# Designing a minibinder for a DUF2116 zinc-ribbon protein

The starting design is a 78-residue minibinder that lays its third strand alongside a strand of its target, a DUF2116 family Zn-ribbon domain-containing protein.

Target sequence: MKTKCKICSKIVKGRSDKKFCSSRCKNYYHVNLRKVTTKATAAIDEMLHRNRSILLECLGKSTFQKKIKRTVLEKKNFKFQYHTHSLKNKQGKRYYWVYDFGWMPFSDDYVLVVQQR

Starting binder: GKKKYRLIIEAEFERDKDGDLALFITIYVYDEDGEFEAEIQFSFYYDEKYDDKDDYIEKGIAISLANLDDALRFLGLL

Backbone model:
Amino acid sequence: MKTKCKICSKIVKGRSDKKFCSSRCKNYYHVNLRKVTTKATAAIDEMLHRNRSILLECLGKSTFQKKIKRTVLEKKNFKFQYHTHSLKNKQGKRYYWVYDFGWMPFSDDYVLVVQQR
Amino acid sequence: GKKKYRLIIEAEFERDKDGDLALFITIYVYDEDGEFEAEIQFSFYYDEKYDDKDDYIEKGIAISLANLDDALRFLGLL
């Protein structure tokens, strides 16, 4: 059975349930599924992209984590409620992620800003 | 460590605290002894006018699983 790749439309050879012509297209699909499936949520996507830019600005590309005052994010109008996913570890610490950047309530007036390695 | 985990996956449509409707995919991670290791929750904002729930569940689960290894690696579980 011949099917078309969900990303590039090239013919996919192999099993009938194979959806992608290459691992590159498979990875693109998984990274960008929100764009493919939720175009009507563009305003939320814009807030997520802005949040990511703020975290990147605070952290920098070469630093994997940094403790900053929560007011730094507040003054940049960071939208704390908008994230792509969250993680809770067994110590109960919750990280909120915006794609490849994240933050964690550290204590008091501080947050930990992190990025994916 | 040994990279064998038991996963429990839940999918639920709910409104967040601001009233925005989203699909939440929650993955609970347990070790071989049944001890809790982590909870990973993905959120996918949903528009009732334009989005199909069954399609969202299918794709939300797929995206969540495709990104699980990065989450586990960050947590030191891989």
């Amino acid at each position: 059975m011949k099917t078309k790749c969900k990303i590039c439309s090239k013919i996919v050879k192999g099993r009938s349930d194979k959806k992608f012509c290459s691992s590159r297209c498979k990875n693109y699909y998984h990274v960008n599924l929100r764009k493919v499936t939720t175009k009507a949520t563009a305003a939320i996507d814009e807030m997520l992209h802005r949040n990511r830019s703020i975290l990147l600005e605070c952290l920098g590309k070469s630093t994997f984590q940094k403790k900053i005052k929560r007011t730094v994010l507040e003054k940049k109008n960071f939208k704390f409620q908008y994230h792509t996913h969250s993680l809770k570890n067994k110590q109960g610490k919750r990280y909120y992620w915006v794609y490849d950047f994240g933050w964690m309530p550290f204590s008091d007036d501080y947050v930990l800003v992190v990025q994916q390695r | 460590g040994k990279k064998k985990y038991r996963l429990i996956i839940e999918a639920e449509f709910e409104r967040d605290k601001d009233g925005d409707l989203a699909l939440f995919i929650t993955i609970y991670v347990y070790d071989e002894d049944g001890e809790f290791e982590a909870e990973i929750q993905f959120s996918f904002y949903y528009d009732e006018k334009y989005d199909d729930k069954d399609d969202y569940i299918e794709k939300g689960i797929a995206i969540s699983l495709a990104n699980l290894d990065d989450a586990l690696r960050f947590l030191g579980l891989l």

Binder residues E37, E39, Q41 and S43 form backbone hydrogen bonds with target K90, K88, S86 and T84, respectively. From the binder's first helix, A71, F74 and L75 gather around target L87.

All structures and binding outcomes here are computer predictions, not measurements. Each variant mutates the reference, meaning the best binder so far, and is compared with it.

## Variant 1

Does binding get better or worse with F to H at position 42 and S to I at position 43?

Prediction: Much better, most likely, and this becomes the reference. The binder shifts, with H42 still against target H85. Its strand neighbour I43 keeps the backbone pairing and trades serine's side-chain hydrogen bonding for packing against target H83. Isoleucine suits strands and offers more nonpolar surface, which may help, though neither mutation is tested alone.

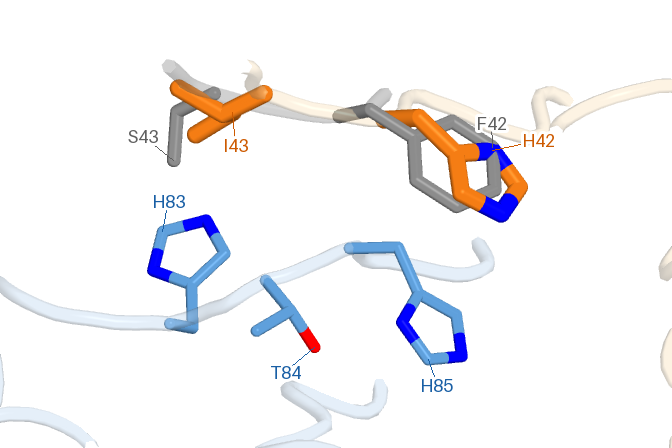
Binder mutations F to H at position 42 and S to I at position 43, old side chains gray and new orange, with target H83, T84 and H85 in blue. Here and below, any dashes link polar atoms that lie close in one sampled model; only those that persist from model to model count as bonds in the text.

## Variant 2

How does affinity change with E to Y at position 39 and Y to N at position 45?

Prediction: Computed affinity falls sharply, and the binder cannot be placed reliably. In the reference strand, E39 forms a salt bridge with target R94, while Y45 rests on target I44 and Y82. Removing both the charge and that aromatic packing plausibly costs too much.

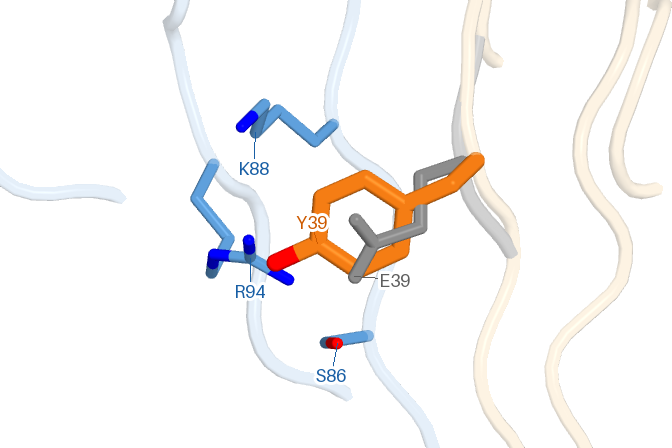
E to Y at position 39, overlaid on the earlier pose, with target S86, K88 and R94.

## Variant 3

Can I order A to V at position 71 and L to K at position 75 without losing binding?

Prediction: No, binding likely drops. Both helix positions leave target L87 for target T63 in a different pose. Charged lysine may be a poor partner for the target's nonpolar leucine.

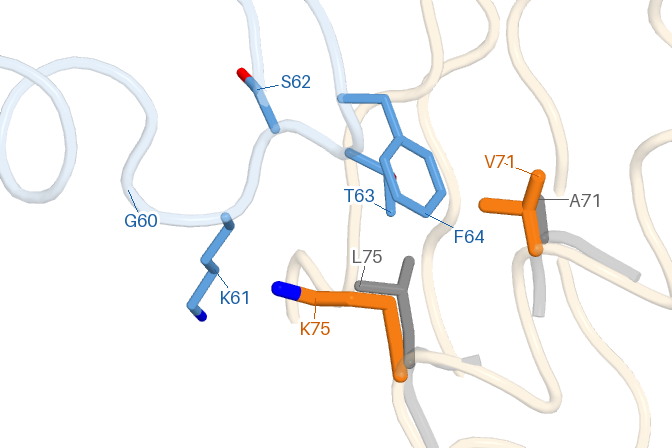
A to V at position 71 and L to K at position 75 near target T63, with the old binder overlaid on the new pose.

## Variant 4

Do Q to M at position 41 and Y to F at position 46 help or hurt binding?

Prediction: Most likely neither, so the reference stays. The binder docks differently, with M41 meeting target Q65 and K66 instead of pairing with target S86. Loop position 46 has little contact before or after. The contacts do not explain why such different poses fare alike.

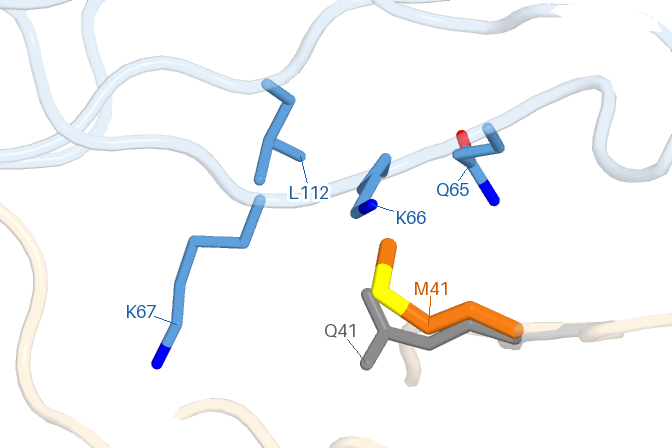
Q to M at position 41 near target Q65 and K66, with the old binder overlaid on the new pose.

## Variant 5

What happens to affinity with E to D at position 14 and A to D at position 71?

Prediction: Expected affinity rises, making this the reference. Position 14, in the first strand, has no lasting target contact, and D71 touches target L87 as alanine did. Binder residues 42 to 44 gain contacts with target R34, so the benefit may be indirect.

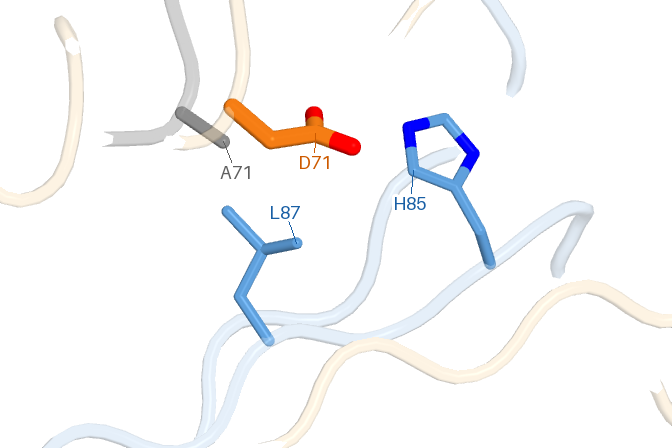
A to D at position 71, with target H85 and L87.

## Variant 6

Is binding safe with E to M at position 37 and I to A at position 43?

Prediction: No, binding likely drops steeply. Both strand positions keep their backbone pairing, but M37 loses the salt bridge to target K90, and small A43 no longer reaches target H83. Backbone pairing alone seems insufficient.

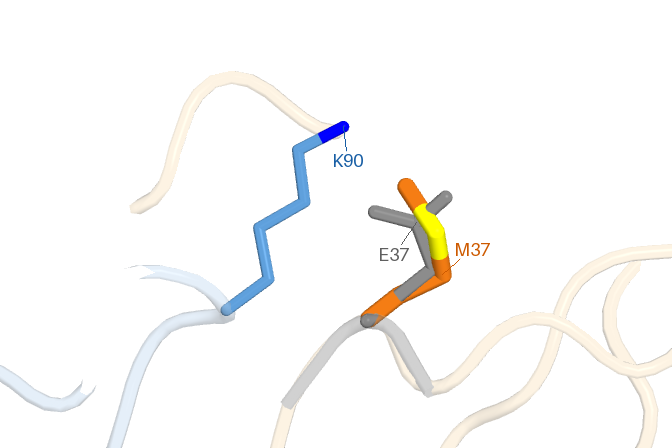
E to M at position 37 near target K90, with the old binder overlaid on the new pose.

## Variant 7

Is binding better or worse with Q to I at position 41 and I to Y at position 43?

Prediction: Worse, most likely. These positions lose their pairing with target S86 and T84. Binder I41 moves to target Q65 and K66, and binder Y43 to target Y95 and L112. Tyrosine may be too bulky for the original fit.

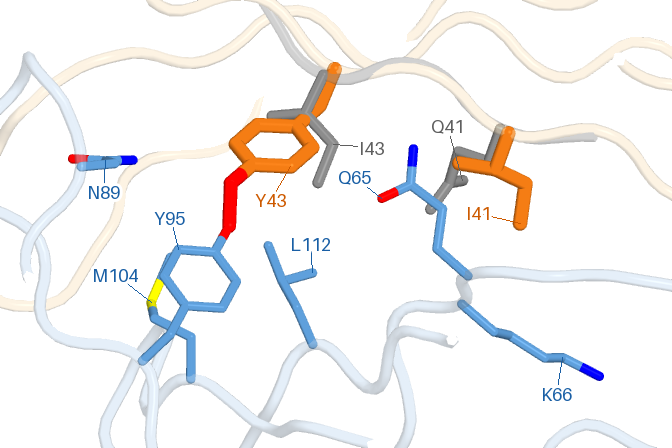
Q to I at position 41 and I to Y at position 43 near target Q65, K66, Y95 and L112, with the old binder overlaid on the new pose.

## Variant 8

How does affinity respond to D to T at position 69 and L to F at position 75?

Prediction: Modelled affinity falls a long way. Helix position 69 loses only a glancing contact with target K19. In a different pose, F75 leaves target L87 for target S62, T63 and F64, suggesting that a ring fits leucine's place poorly.

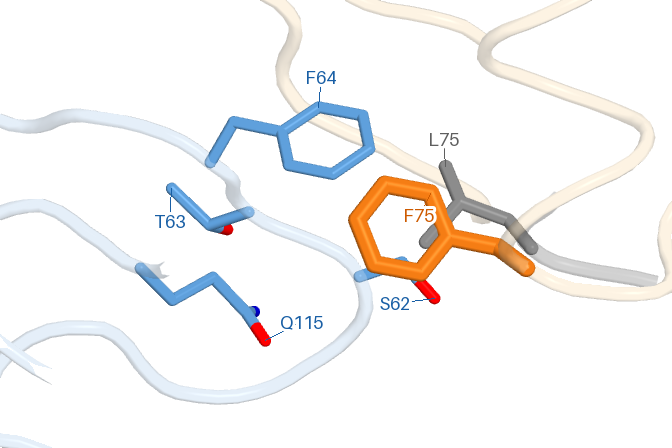
L to F at position 75 near target S62, T63 and F64, with the old binder overlaid on the new pose.

## Variant 9

Can I keep binding with E to D at position 39 and F to Y at position 44?

Prediction: Yes, binding should hold steady, and the reference stays. Though shorter, D39 retains salt bridges to target K88 and R94, so charge may matter more than reach. The binder's ring at 44 moves from target R34 to target L33.

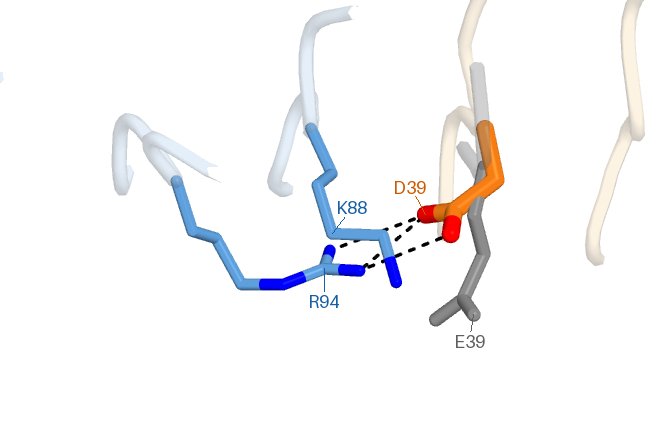
E to D at position 39, with target K88 and R94.

## Variant 10

Does binding improve or worsen with I to Y at position 43 and D to V at position 71?

Prediction: It most likely worsens greatly. Binder Y43 spreads across target residues 83 to 86, and V71 stays on target L87. However, the binder shifts, losing contacts with target R34 and a hydrogen bond to target Q116. Accommodating the ring may disturb the wider interface.

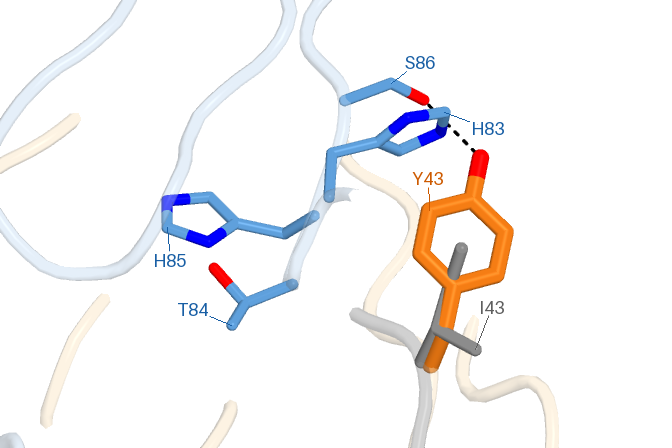
I to Y at position 43 near target H83 through S86, with the old binder overlaid on the new pose.

## Variant 11

What do D to N at position 18 and D to R at position 70 do to affinity?

Prediction: Computed affinity rises, and this becomes the reference. Loop residue N18 keeps its hydrogen bond to target Y82 and adds packing there and on target Q81. Helix residue R70 gives up a salt bridge to target K19 but packs against and hydrogen-bonds to target H85, plausibly thanks to its length. The binder shifts from target R34 toward target Y29 and L33.

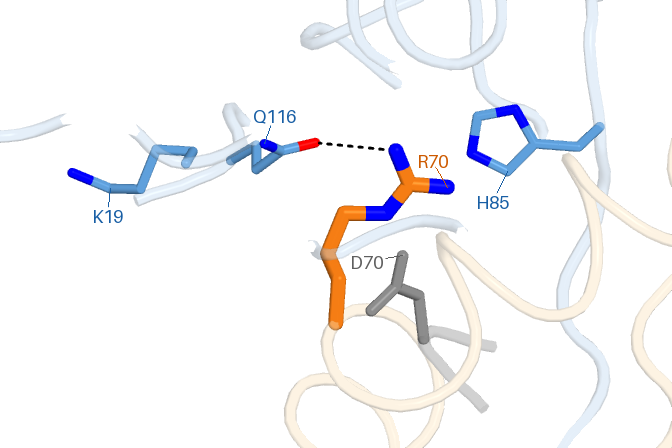
D to R at position 70, with target K19, H85 and Q116.

## Variant 12

Can I order F to L at position 36 and L to I at position 75 without weakening binding?

Prediction: No, binding likely drops. The smaller loop residue L36 only grazes target K90, while I75 retains leucine's partners. Binder E39 also loses its salt bridge to target K88, which may contribute.

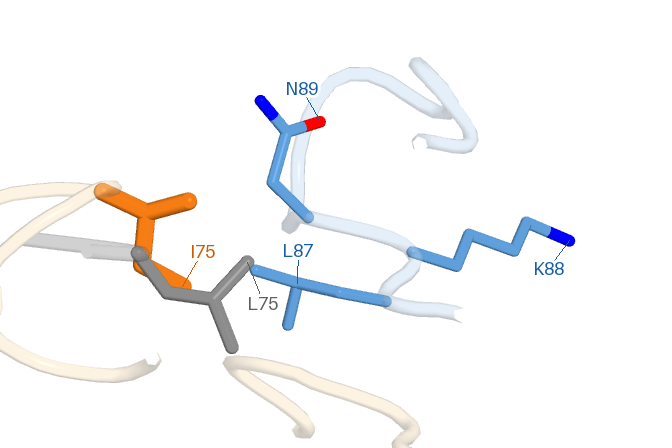
L to I at position 75, with target L87, K88 and N89.

## Variant 13

Is binding stronger or weaker with H to F at position 42 and I to T at position 43?

Prediction: Far weaker, most likely. Binder F42 still meets target H85, but T43 loses the packing against target H83. Threonine is branched like isoleucine but smaller and polar, hinting that nonpolar bulk matters, although losing histidine may also count.

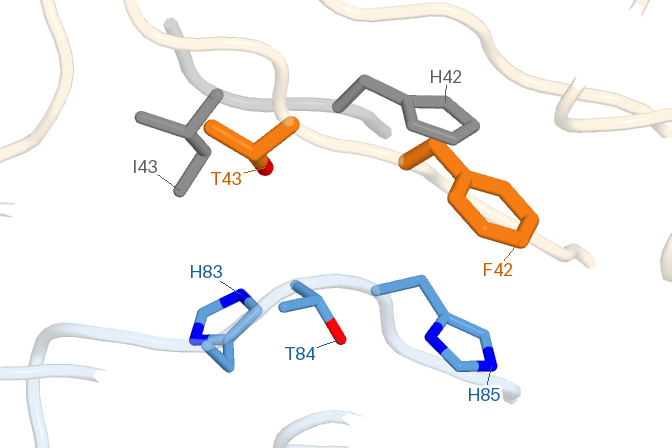
H to F at position 42 and I to T at position 43, with target H83, T84 and H85.

## Variant 14

How does affinity change with D to G at position 51 and F to I at position 74?

Prediction: Expected affinity falls sharply. Binder F74 spans target L87, Y95 and W97, whereas I74 misses target Y95 in a shifted pose. This aromatic patch may need a broad ring. Position 51 makes little contact either way, though glycine could loosen its loop.

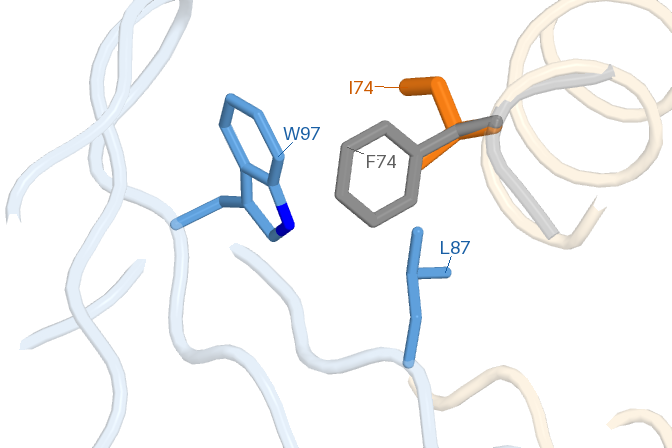
F to I at position 74 near target L87 and W97, with the old binder overlaid on the new pose.

## Variant 15

Is binding preserved with N to V at position 18 and Q to D at position 41?

Prediction: Yes, it should hold steady, and the reference is unchanged. Binder D41 adds a hydrogen bond to target S86 and a salt bridge to target R94. Binder V18 and D47 lose hydrogen bonds to target Y82 and T38, respectively, perhaps cancelling the gain.

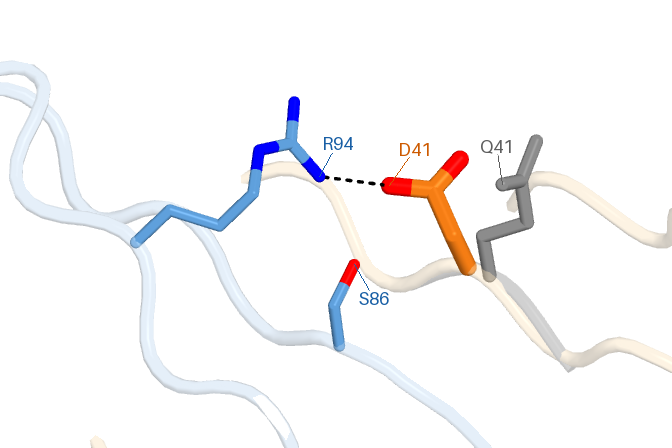
Q to D at position 41, with target S86 and R94.

## Variant 16

Does binding get better or worse with E to Y at position 37 and L to Y at position 75?

Prediction: Much worse, most likely. Binder Y37 loses the backbone pairing with target K90, and Y75 leaves target L87 and N89 for target F64. The large rings may push this end of the interface out of place.

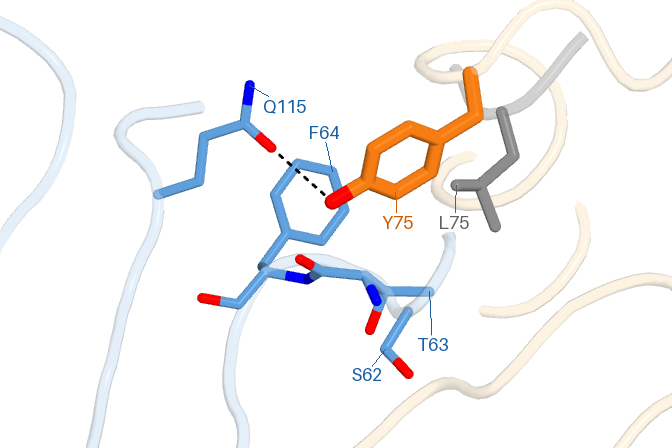
L to Y at position 75 near target S62, T63 and F64, with the old binder overlaid on the new pose.

## Variant 17

What happens to affinity with F to Q at position 36 and I to E at position 63?

Prediction: Modelled affinity holds steady, and the reference stays. As the binder shifts, Q36 only brushes target K90, and helix residue E63 loses touch with target Y29. Both original packing contacts appear dispensable.

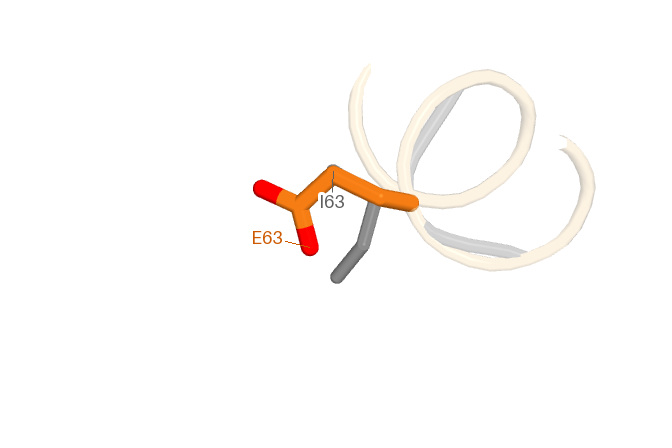
I to E at position 63, with the old binder overlaid on the new pose and no target residue close enough to draw.

## What does this target want from a binder?

The best design is variant 11, predicted to bind far better than the start. It carries the mutations of variants 1, 5 and 11, giving D14, N18, H42, I43, R70 and D71.

Final binder: GKKKYRLIIEAEFDRDKNGDLALFITIYVYDEDGEFEAEIQHIFYYDEKYDDKDDYIEKGIAISLANLDRDLRFLGLL

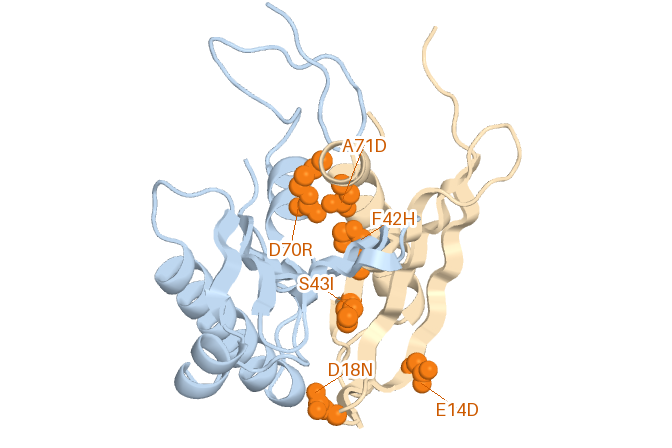
The final complex, with the target pale blue, the binder pale orange and side chains that differ from the start as orange spheres.

Because mutations come in pairs, preferences at single positions are inferences. The predictions favor a binder strand paired along target T84 to K90, with glutamate at 37, either acidic residue at 39 facing target K88 and R94, and histidine at 42 beside a medium-sized nonpolar isoleucine at 43. On the helix, they favor aromatic F74 and aliphatic L75 around target L87. Long, polar R70 at target H85 and neutral N18 at target Y82 are favored together.

Binder positions 36, 41 and 63 appear more tolerant. The predictions argue against small, polar or bulky aromatic replacements at 43, against removing the ring at 74, and against rings or lysine at 75.